# Substitutions in a minibinder against a Sistotremastrum kinase domain protein

The target is a fungal-type protein kinase domain-containing protein from Sistotremastrum.

Target sequence, possibly one domain of the protein: MATFLRNFTVAQITALATHLNTAQGTEGEVNSVWNTAIFQYLVQPHNVPRLIEPEASPPGSASKVDLVVADLVPLRDFRVLYEGKSKAGDAWDTVVRQLYDYGGEVARGQARKLFWLIGGKGAEVRFWRFDYPAAELYKMQGLKWERGAVRFVQQSQTPTYRIDQNNTEILGILLYLQANT

Starting minibinder: NQAAKDAVFNVFMTLSKFDGDKANTDPADVSKVIDFIEGTLASLRAAGDPADDLDIRELEDLLDAARRIRAEVSQ

Structure prediction before any mutation:
């Protein structure tokens, strides 16, 4: 069975998840998983001038996210923002806060107002659409894989997926992002 | 103003919970959030600091969302 990390077996992803779900798993190791997935689905398949930029700042801001997917032409343009934490690190609400704040800064500083957010924590992942200046609560909506499709849900209903339990959902969402980035 | 930014985020998160689970949302709890937003807006407007203009606009938008949610959960 294919896993969402293309060169990994199910057993290798399970061992990885077991490690990341302990106090010994590091933020760097979490970020390595998502750097690999982002490259495989969002950079390598596209024939455009696109980079993964570590520790990127929105224009006019000193704030940083762990990884950004940036198109370079015609203007430098942030397409995906990623923030990761170790299992023992900051809580999920901190990841959500950082992505919410960074998303706002990015959207105000570039022409593209709709882009994707990815949060990683230990062996867990969440996905969002950021859409600025969408009215009310539509600014940040969770992505849910349901019956073979991506559905947008209120932020509070955003699923938390495990890399060792939710391969189908994670793969489905990554292929959706590939088609829409 | 960190307090204004905290208010924006906390209100966004709370209203997202209410809107995602309207069947279990008490209109009185939504009213408390509305009162908090209105009080925060009054304070920021009285201070008159242009640095708060973005947060004021965000809170005004969230106030609209809170009022919609209260109307929907009250039916």
């Amino acid at each position: 069975m294919a896993t969402f990390l293309r060169n990994f077996t199910v057993a290798q992803i399970t061992a990885l998840a077991t490690h990341l779900n302990t106090a010994q798993g590091t933020e760097g190791e979490v970020n390595s998983v998502w750097n690999t997935a982002i490259f495989q689905y969002l950079v390598q398949p596209h024939n455009v001038p696109r980079l993964i930029e570590p520790e990127a700042s929105p224009p006019g801001s000193a704030s940083k996210v762990d990884l950004v997917v940036a198109d370079l032409v015609p203007l430098r343009d942030f397409r995906v923002l990623y923030e990761g934490k170790s299992k023992a690190g900051d809580a999920w609400d901190t990841v959500v806060r950082q992505l919410y704040d960074y998303g706002g800064e990015v959207a105000r500083g570039q022409a593209r107002k709709l882009f994707w957010l990815i949060g990683g924590k230990g062996a867990e992942v969440r996905f969002w659409r950021f859409d600025y200046p969408a009215a009310e609560l539509y600014k940040m909506q969770g992505l849910k894989w349901e019956r073979g499709a991506v559905r947008f849900v209120q932020q509070s209903q955003t699923p938390t997926y495990r890399i060792d339990q939710n391969n189908t959902e994670i793969l489905g969402i990554l292929l959706y992002l590939q088609a829409n980035t | 103003n960190q307090a204004a930014k905290d208010a924006v985020f906390n209100v966004f998160m709370t209203l997202s919970k209410f809107d995602g689970d309207k069947a279990n949302t008490d209109p009185a709890d939504v009213s408390k959030v509305i009162d908090f937003i209105e009080g925060t807006l009054a304070s920021l407007r009285a201070a008159g600091d242009p640095a708060d203009d973005l947060d004021i606009r965000e809170l005004e938008d969230l106030l609209d969302a809170a009022r919609r949610i209260r109307a929907e959960v009250s039916q």

All structures and binding outcomes here are computed, not measured.

## Glu58Tyr

What happens when Glu58, in the binder's third helix, becomes tyrosine? The substitution is predicted to stabilize the complex. Glutamate forms a salt bridge with the target's Lys139, whereas tyrosine hydrogen-bonds to the target's Arg108 and Tyr132 and rests against its Glu136. The binder's Asp61 and Leu62 also settle against Glu136, while Phe12, Leu15 and Ala65 lose some packing.

Removing a negative charge near the acidic Glu136, and packing against it instead, may be worth more than the salt bridge. This mutant becomes the working design.

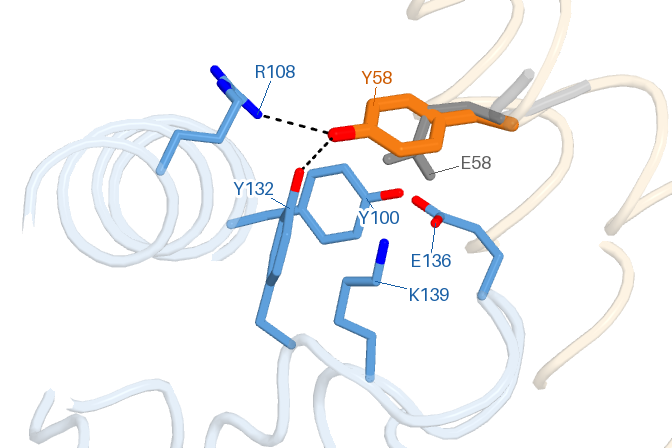
Glu58Tyr near the target's Arg108, Tyr132, Glu136 and Lys139, with the old side chain gray, the new one orange and target residues blue. The close-ups each come from a single predicted structure, whose polar contacts are dashed; the text goes by what most predictions agree on, which may be fewer bonds.

## Lys17Ala and Asp61Ser

How does the binder respond to Lys17Ala in the first helix and Asp61Ser in the third? The pair is predicted to be neutral. Ala17 only grazes the target's Ser156, which lysine lies against. Ser61 gives up packing on the target's Ala135 and Glu136 but keeps the hydrogen bond to the Glu136 backbone, and binder Leu62 gains contact with target Leu137. A short polar side chain may be enough at 61, though the substitutions could offset each other. Neither is kept.

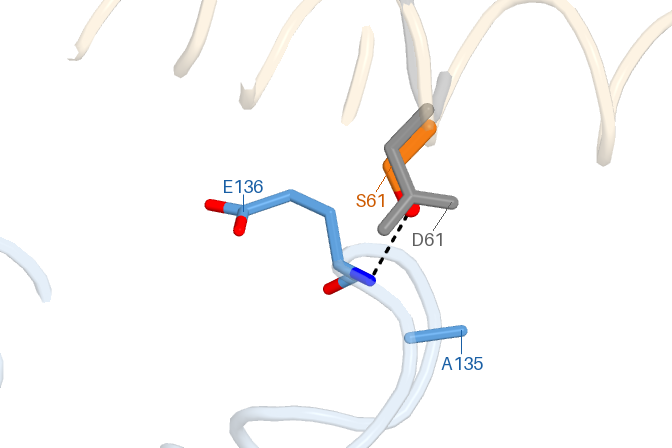
Asp61Ser beside the target's Ala135 and Glu136.

## Met13Leu

Can leucine stand in for Met13 in the binder's first helix? Predicted affinity is lower. Methionine packs against the target's Val96 and Gln155, while leucine leaves Val96 and only brushes Asp93 and Gln155. Both side chains are hydrophobic, but the shorter, branched leucine probably lacks the reach. Met13 stays.

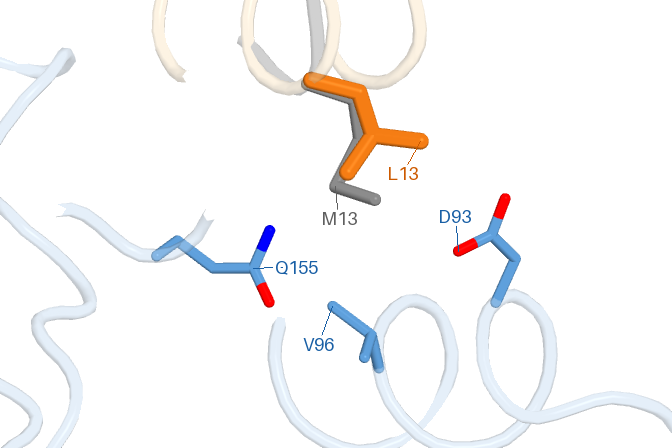
Met13Leu with the target's Asp93, Val96 and Gln155.

## Phe9Pro and Asp61Glu

What follows from combining Phe9Pro in the first helix with Asp61Glu in the third? The pair is predicted to be strongly deleterious. Phe9 lies against Val96, Arg97 and Tyr100 on a target helix; proline retains the latter two and touches Asp101, but loses Val96. Glu61 loses the hydrogen bond to the backbone of target Glu136 and brings like charges together.

The binder's Phe12 and Met13 gain some packing, but its Asp6 loses a salt bridge to target Arg97, and its Ser16 loses hydrogen bonds to the backbone of target Gln155 and Ser156. Proline may distort the helix carrying these residues, although this mutant cannot apportion the damage. Both substitutions are dropped.

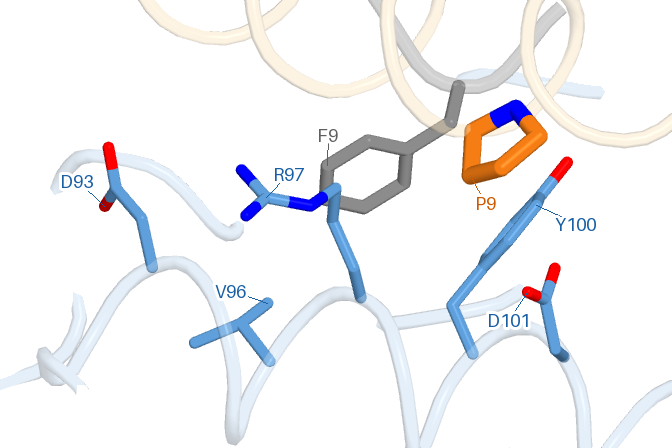
Phe9Pro among the target's Val96, Arg97, Tyr100 and Asp101.

## Asp61Glu

What does Asp61Glu do alone? Its predicted effect is negative. Here glutamate keeps the hydrogen bond to the backbone of target Glu136, but loses aspartate's packing against Ala135 and Glu136. The extra methylene seems to carry the charge too near the Glu136 carboxylate. Asp61 stays, and the milder loss suggests that proline contributes to the previous result.

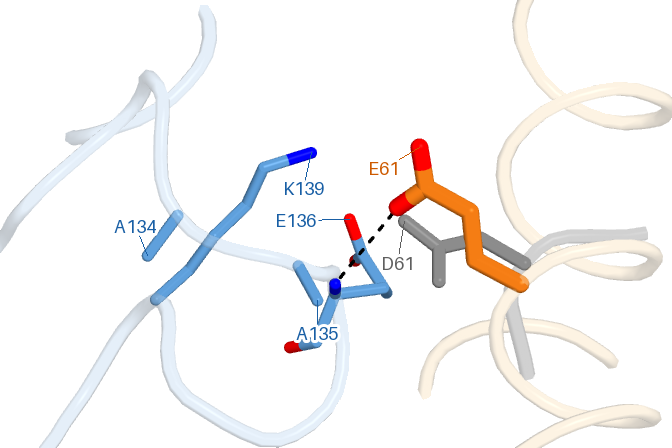
Asp61Glu near the target's Ala135, Glu136 and Lys139.

## Asp61Ala and Arg68Lys

How does the third helix fare with Asp61Ala and Arg68Lys? Together they are predicted to destabilize the complex. Alanine cannot form a side-chain hydrogen bond and scarcely reaches the target's Glu136. Arg68 hydrogen-bonds to the target's Tyr138, whereas the shorter lysine finds no lasting partner. Either loss could explain the result, and the working design is unchanged.

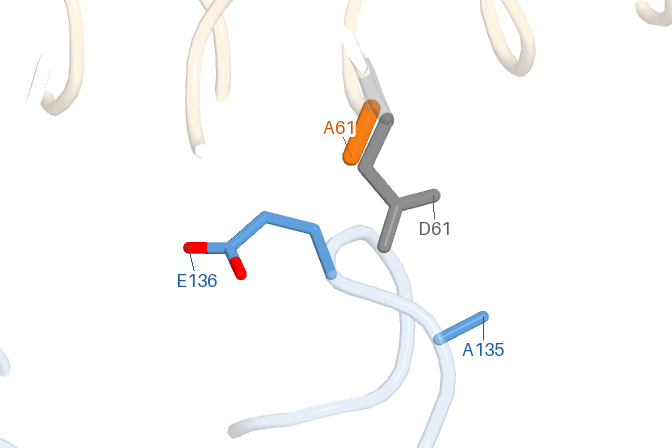
Asp61Ala beside the target's Ala135 and Glu136.

## Lys5Tyr and Leu15Trp

What do two aromatics, Lys5Tyr and Leu15Trp, bring to the first helix? They are predicted to be severely damaging. In the working design, Lys5 only skims the target's Arg97, and Leu15 its Leu137. The mutant cannot be placed reliably on the target, so its contacts offer no explanation. The added bulk may not fit, but neither substitution can be singled out, and both are discarded.

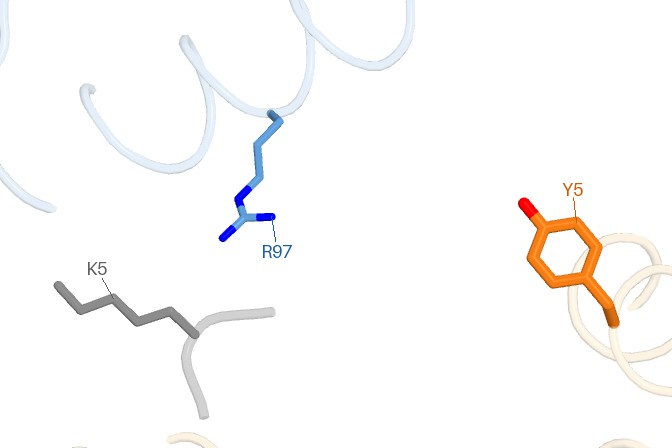
Lys5Tyr near the target's Arg97, with the mutant laid onto the working design's pose.

## Gly20His

What if the binder's Gly20, in the first helix, becomes histidine? Predicted affinity is much lower. Glycine lightly touches Gln154, Ser156 and Gln157 in a target loop, and with histidine no dependable binding arrangement emerges. One plausible reading is that the loop passes too close to leave room for a ring. Gly20 remains.

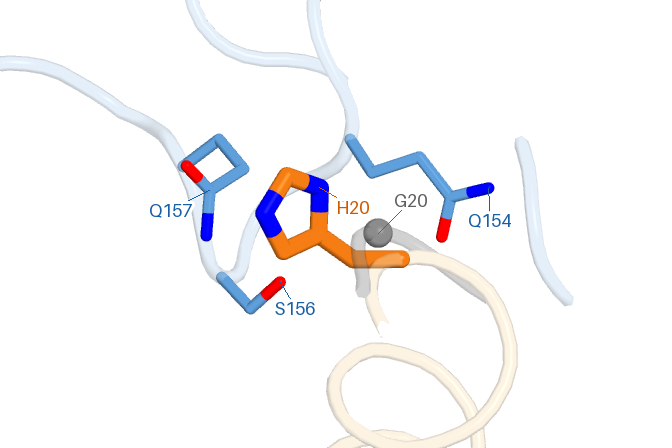
Gly20His beside the target's Gln154, Ser156 and Gln157.

## Gln2Tyr and Asp19Leu

What is the effect of Gln2Tyr and Asp19Leu, both in the first helix? The combination is predicted to be deleterious. Gln2 has only a glancing contact with the target's Arg97, and tyrosine makes no consistent contact. Leu19 keeps aspartate's packing against target Leu137 and Gln154 and adds Tyr138, but cannot hydrogen-bond to Gln154.

The binder's Lys5 also approaches the like-charged target Arg108, and its Asp61 and Ala65 lose packing. The missing hydrogen bond is a possible cause, though it is not tested alone. Neither substitution is carried forward.

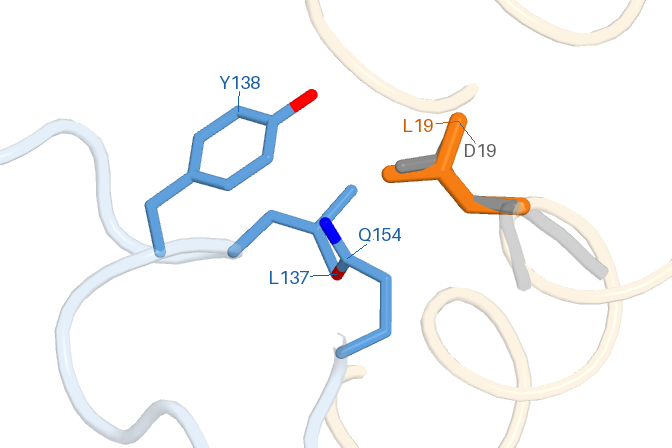
Asp19Leu with the target's Leu137, Tyr138 and Gln154.

## Val8Met and Phe9Leu

How do the neighboring first-helix substitutions Val8Met and Phe9Leu perform? The predicted effect is strongly negative. Val8 and Phe9 both lean on the target's Tyr100, with Phe9 also covering Val96 and Arg97. The mutant has no trustworthy placement from which to read new contacts. Lengthening one side chain while shrinking the other may spoil the fit around Tyr100. The working design stands.

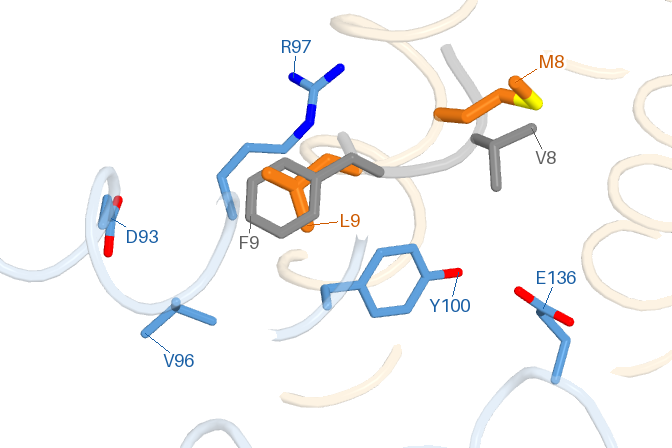
Val8Met and Phe9Leu near the target's Val96, Arg97 and Tyr100, with the mutant laid onto the working design's pose.

## Asp53Arg

Does reversing a charge in the third helix with Asp53Arg matter? It is predicted to be neutral. Neither side chain stays in contact with the target, which probably explains the indifference. Asp53 is retained.

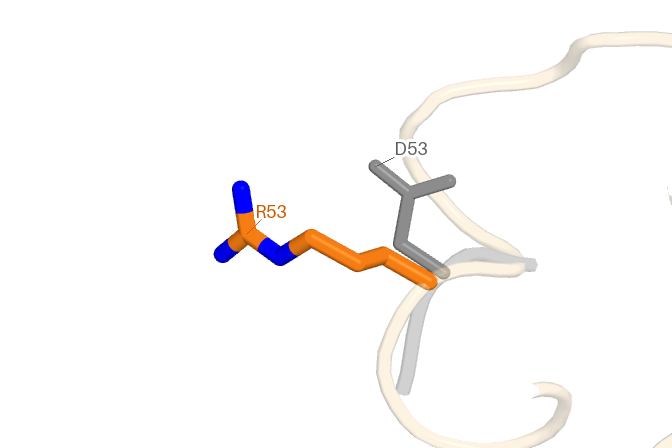
Asp53Arg, with no target residue close enough to draw.

## Lys17Ala and Tyr58Lys

What comes of pairing Lys17Ala in the first helix with Tyr58Lys in the third? The pair is predicted to be beneficial. Ala17 again gives up most contact with the target's Ser156. Lys58 loses tyrosine's hydrogen bonds to target Arg108 and Tyr132 and sits near Arg108's positive charge, but still packs against Glu136. The binder's Asp19 gains a hydrogen bond to target Tyr138, and its Leu62 reaches target Leu137.

The contacts at 17 and 58 do not explain the gain by themselves. Lysine may suit the nearby acidic Glu136, or the new contacts elsewhere may matter more. Neither substitution is tested alone, so they share the credit, and both enter the working design.

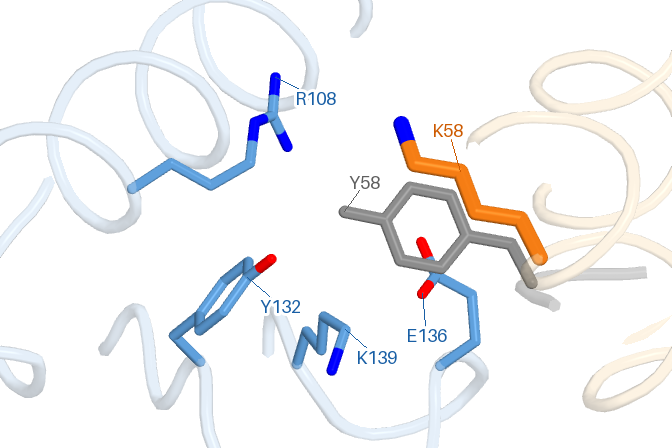
Tyr58Lys among the target's Arg108, Tyr132, Glu136 and Lys139.

## Phe9Leu and Leu54Ile

What happens when Phe9Leu is paired with Leu54Ile in the third helix? This combination is predicted to be tolerated, with little net change. Leu9 keeps the target's Arg97 and Tyr100 but loses Val96, and Ile54 rests on target Arg108 as leucine does.

The binder's Lys5 gains salt bridges to target Asp101 and Glu105, and its Asn10 hydrogen-bonds to Arg97. These may offset the loss of binder Asp6's salt bridge and some of binder Ser16's hydrogen bonds. Since leucine can serve at 9 here, the earlier large loss may stem from Val8Met or from that particular pairing. The working design stays as it is.

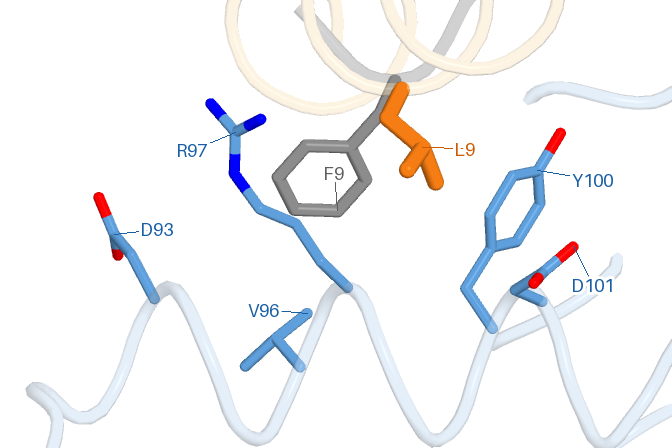
Phe9Leu near the target's Val96, Arg97 and Tyr100.

## Leu62Ile

How does Leu62Ile, which swaps isomers in the third helix, turn out? It is predicted to destabilize the complex. Leucine touches the target's Glu136 and Leu137, while isoleucine touches only Glu136. Branching closer to the backbone probably costs this hydrophobic contact, and may also suit the helix less well. Leu62 is kept.

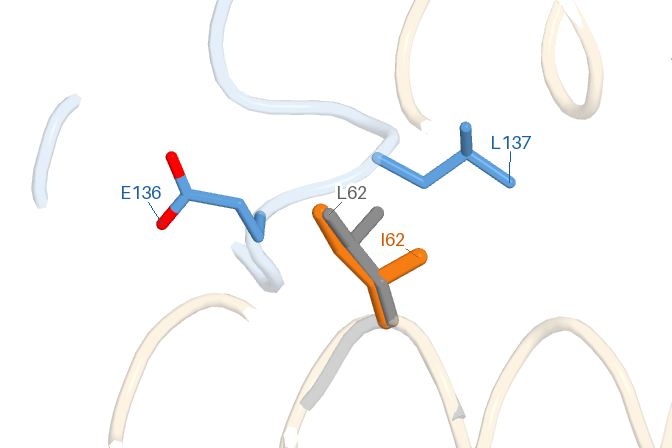
Leu62Ile beside the target's Glu136 and Leu137.

## Ser43Ala

Does Ser43Ala in the binder's second helix make a difference? Predicted affinity is essentially unchanged. Neither residue has a persistent contact with the target, so the hydroxyl appears to contribute little. The substitution is not adopted.

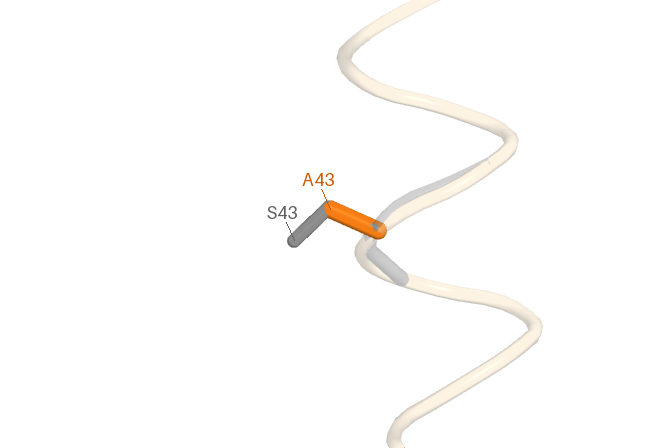
Ser43Ala, with no target residue near enough to show.

## The final design and what the target favors

The best design carries Lys17Ala and Glu58Lys, the latter reached by way of tyrosine. Its predicted affinity is much higher than that of the starting design, and its interface is modelled with confidence.

Final sequence: NQAAKDAVFNVFMTLSAFDGDKANTDPADVSKVIDFIEGTLASLRAAGDPADDLDIRKLEDLLDAARRIRAEVSQ

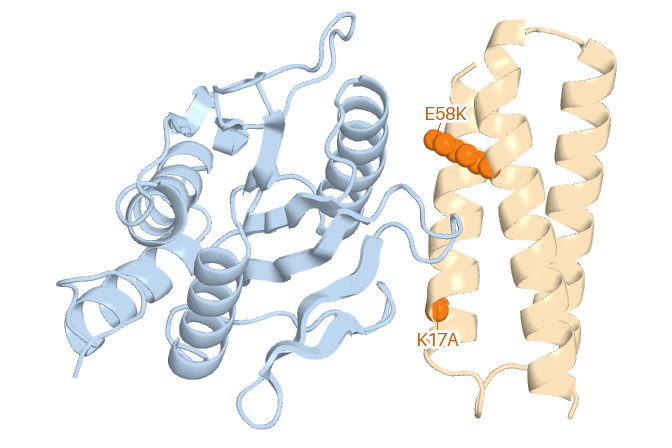
The whole final complex, with the target pale blue, the binder pale orange and the side chains that differ from the start as orange spheres.

The predictions favor a hydrophobic face on the binder's first helix, with Val8, Phe9, Phe12 and Met13 covering the target's Val96, Tyr100 and Leu137. Position 13 prefers methionine to leucine, while 9 can accept leucine in some settings. Polar residues flank this face: binder Asp6 pairs with target Arg97, and binder Ser16 and Asp19 hydrogen-bond to the target's Gln154, with Ser16 also engaging Ser156 and Asp19 engaging Tyr138.

On the third helix, they favor lysine at 58 (alongside Ala17) or tyrosine over glutamate, a short hydrogen-bonding side chain at 61, and leucine at 62 to reach target Leu137. Binder Leu54 rests on target Arg108, Ala65 on Leu137, and Arg68 bonds to Tyr138.

The predictions weigh against histidine in place of Gly20, glutamate at 61 and isoleucine at 62. With less certainty, because they occur only in pairs, they also discourage proline at 9, larger side chains at 8 and 15, tyrosine at 5, and losing the hydrogen bonds at 19, 61 and 68.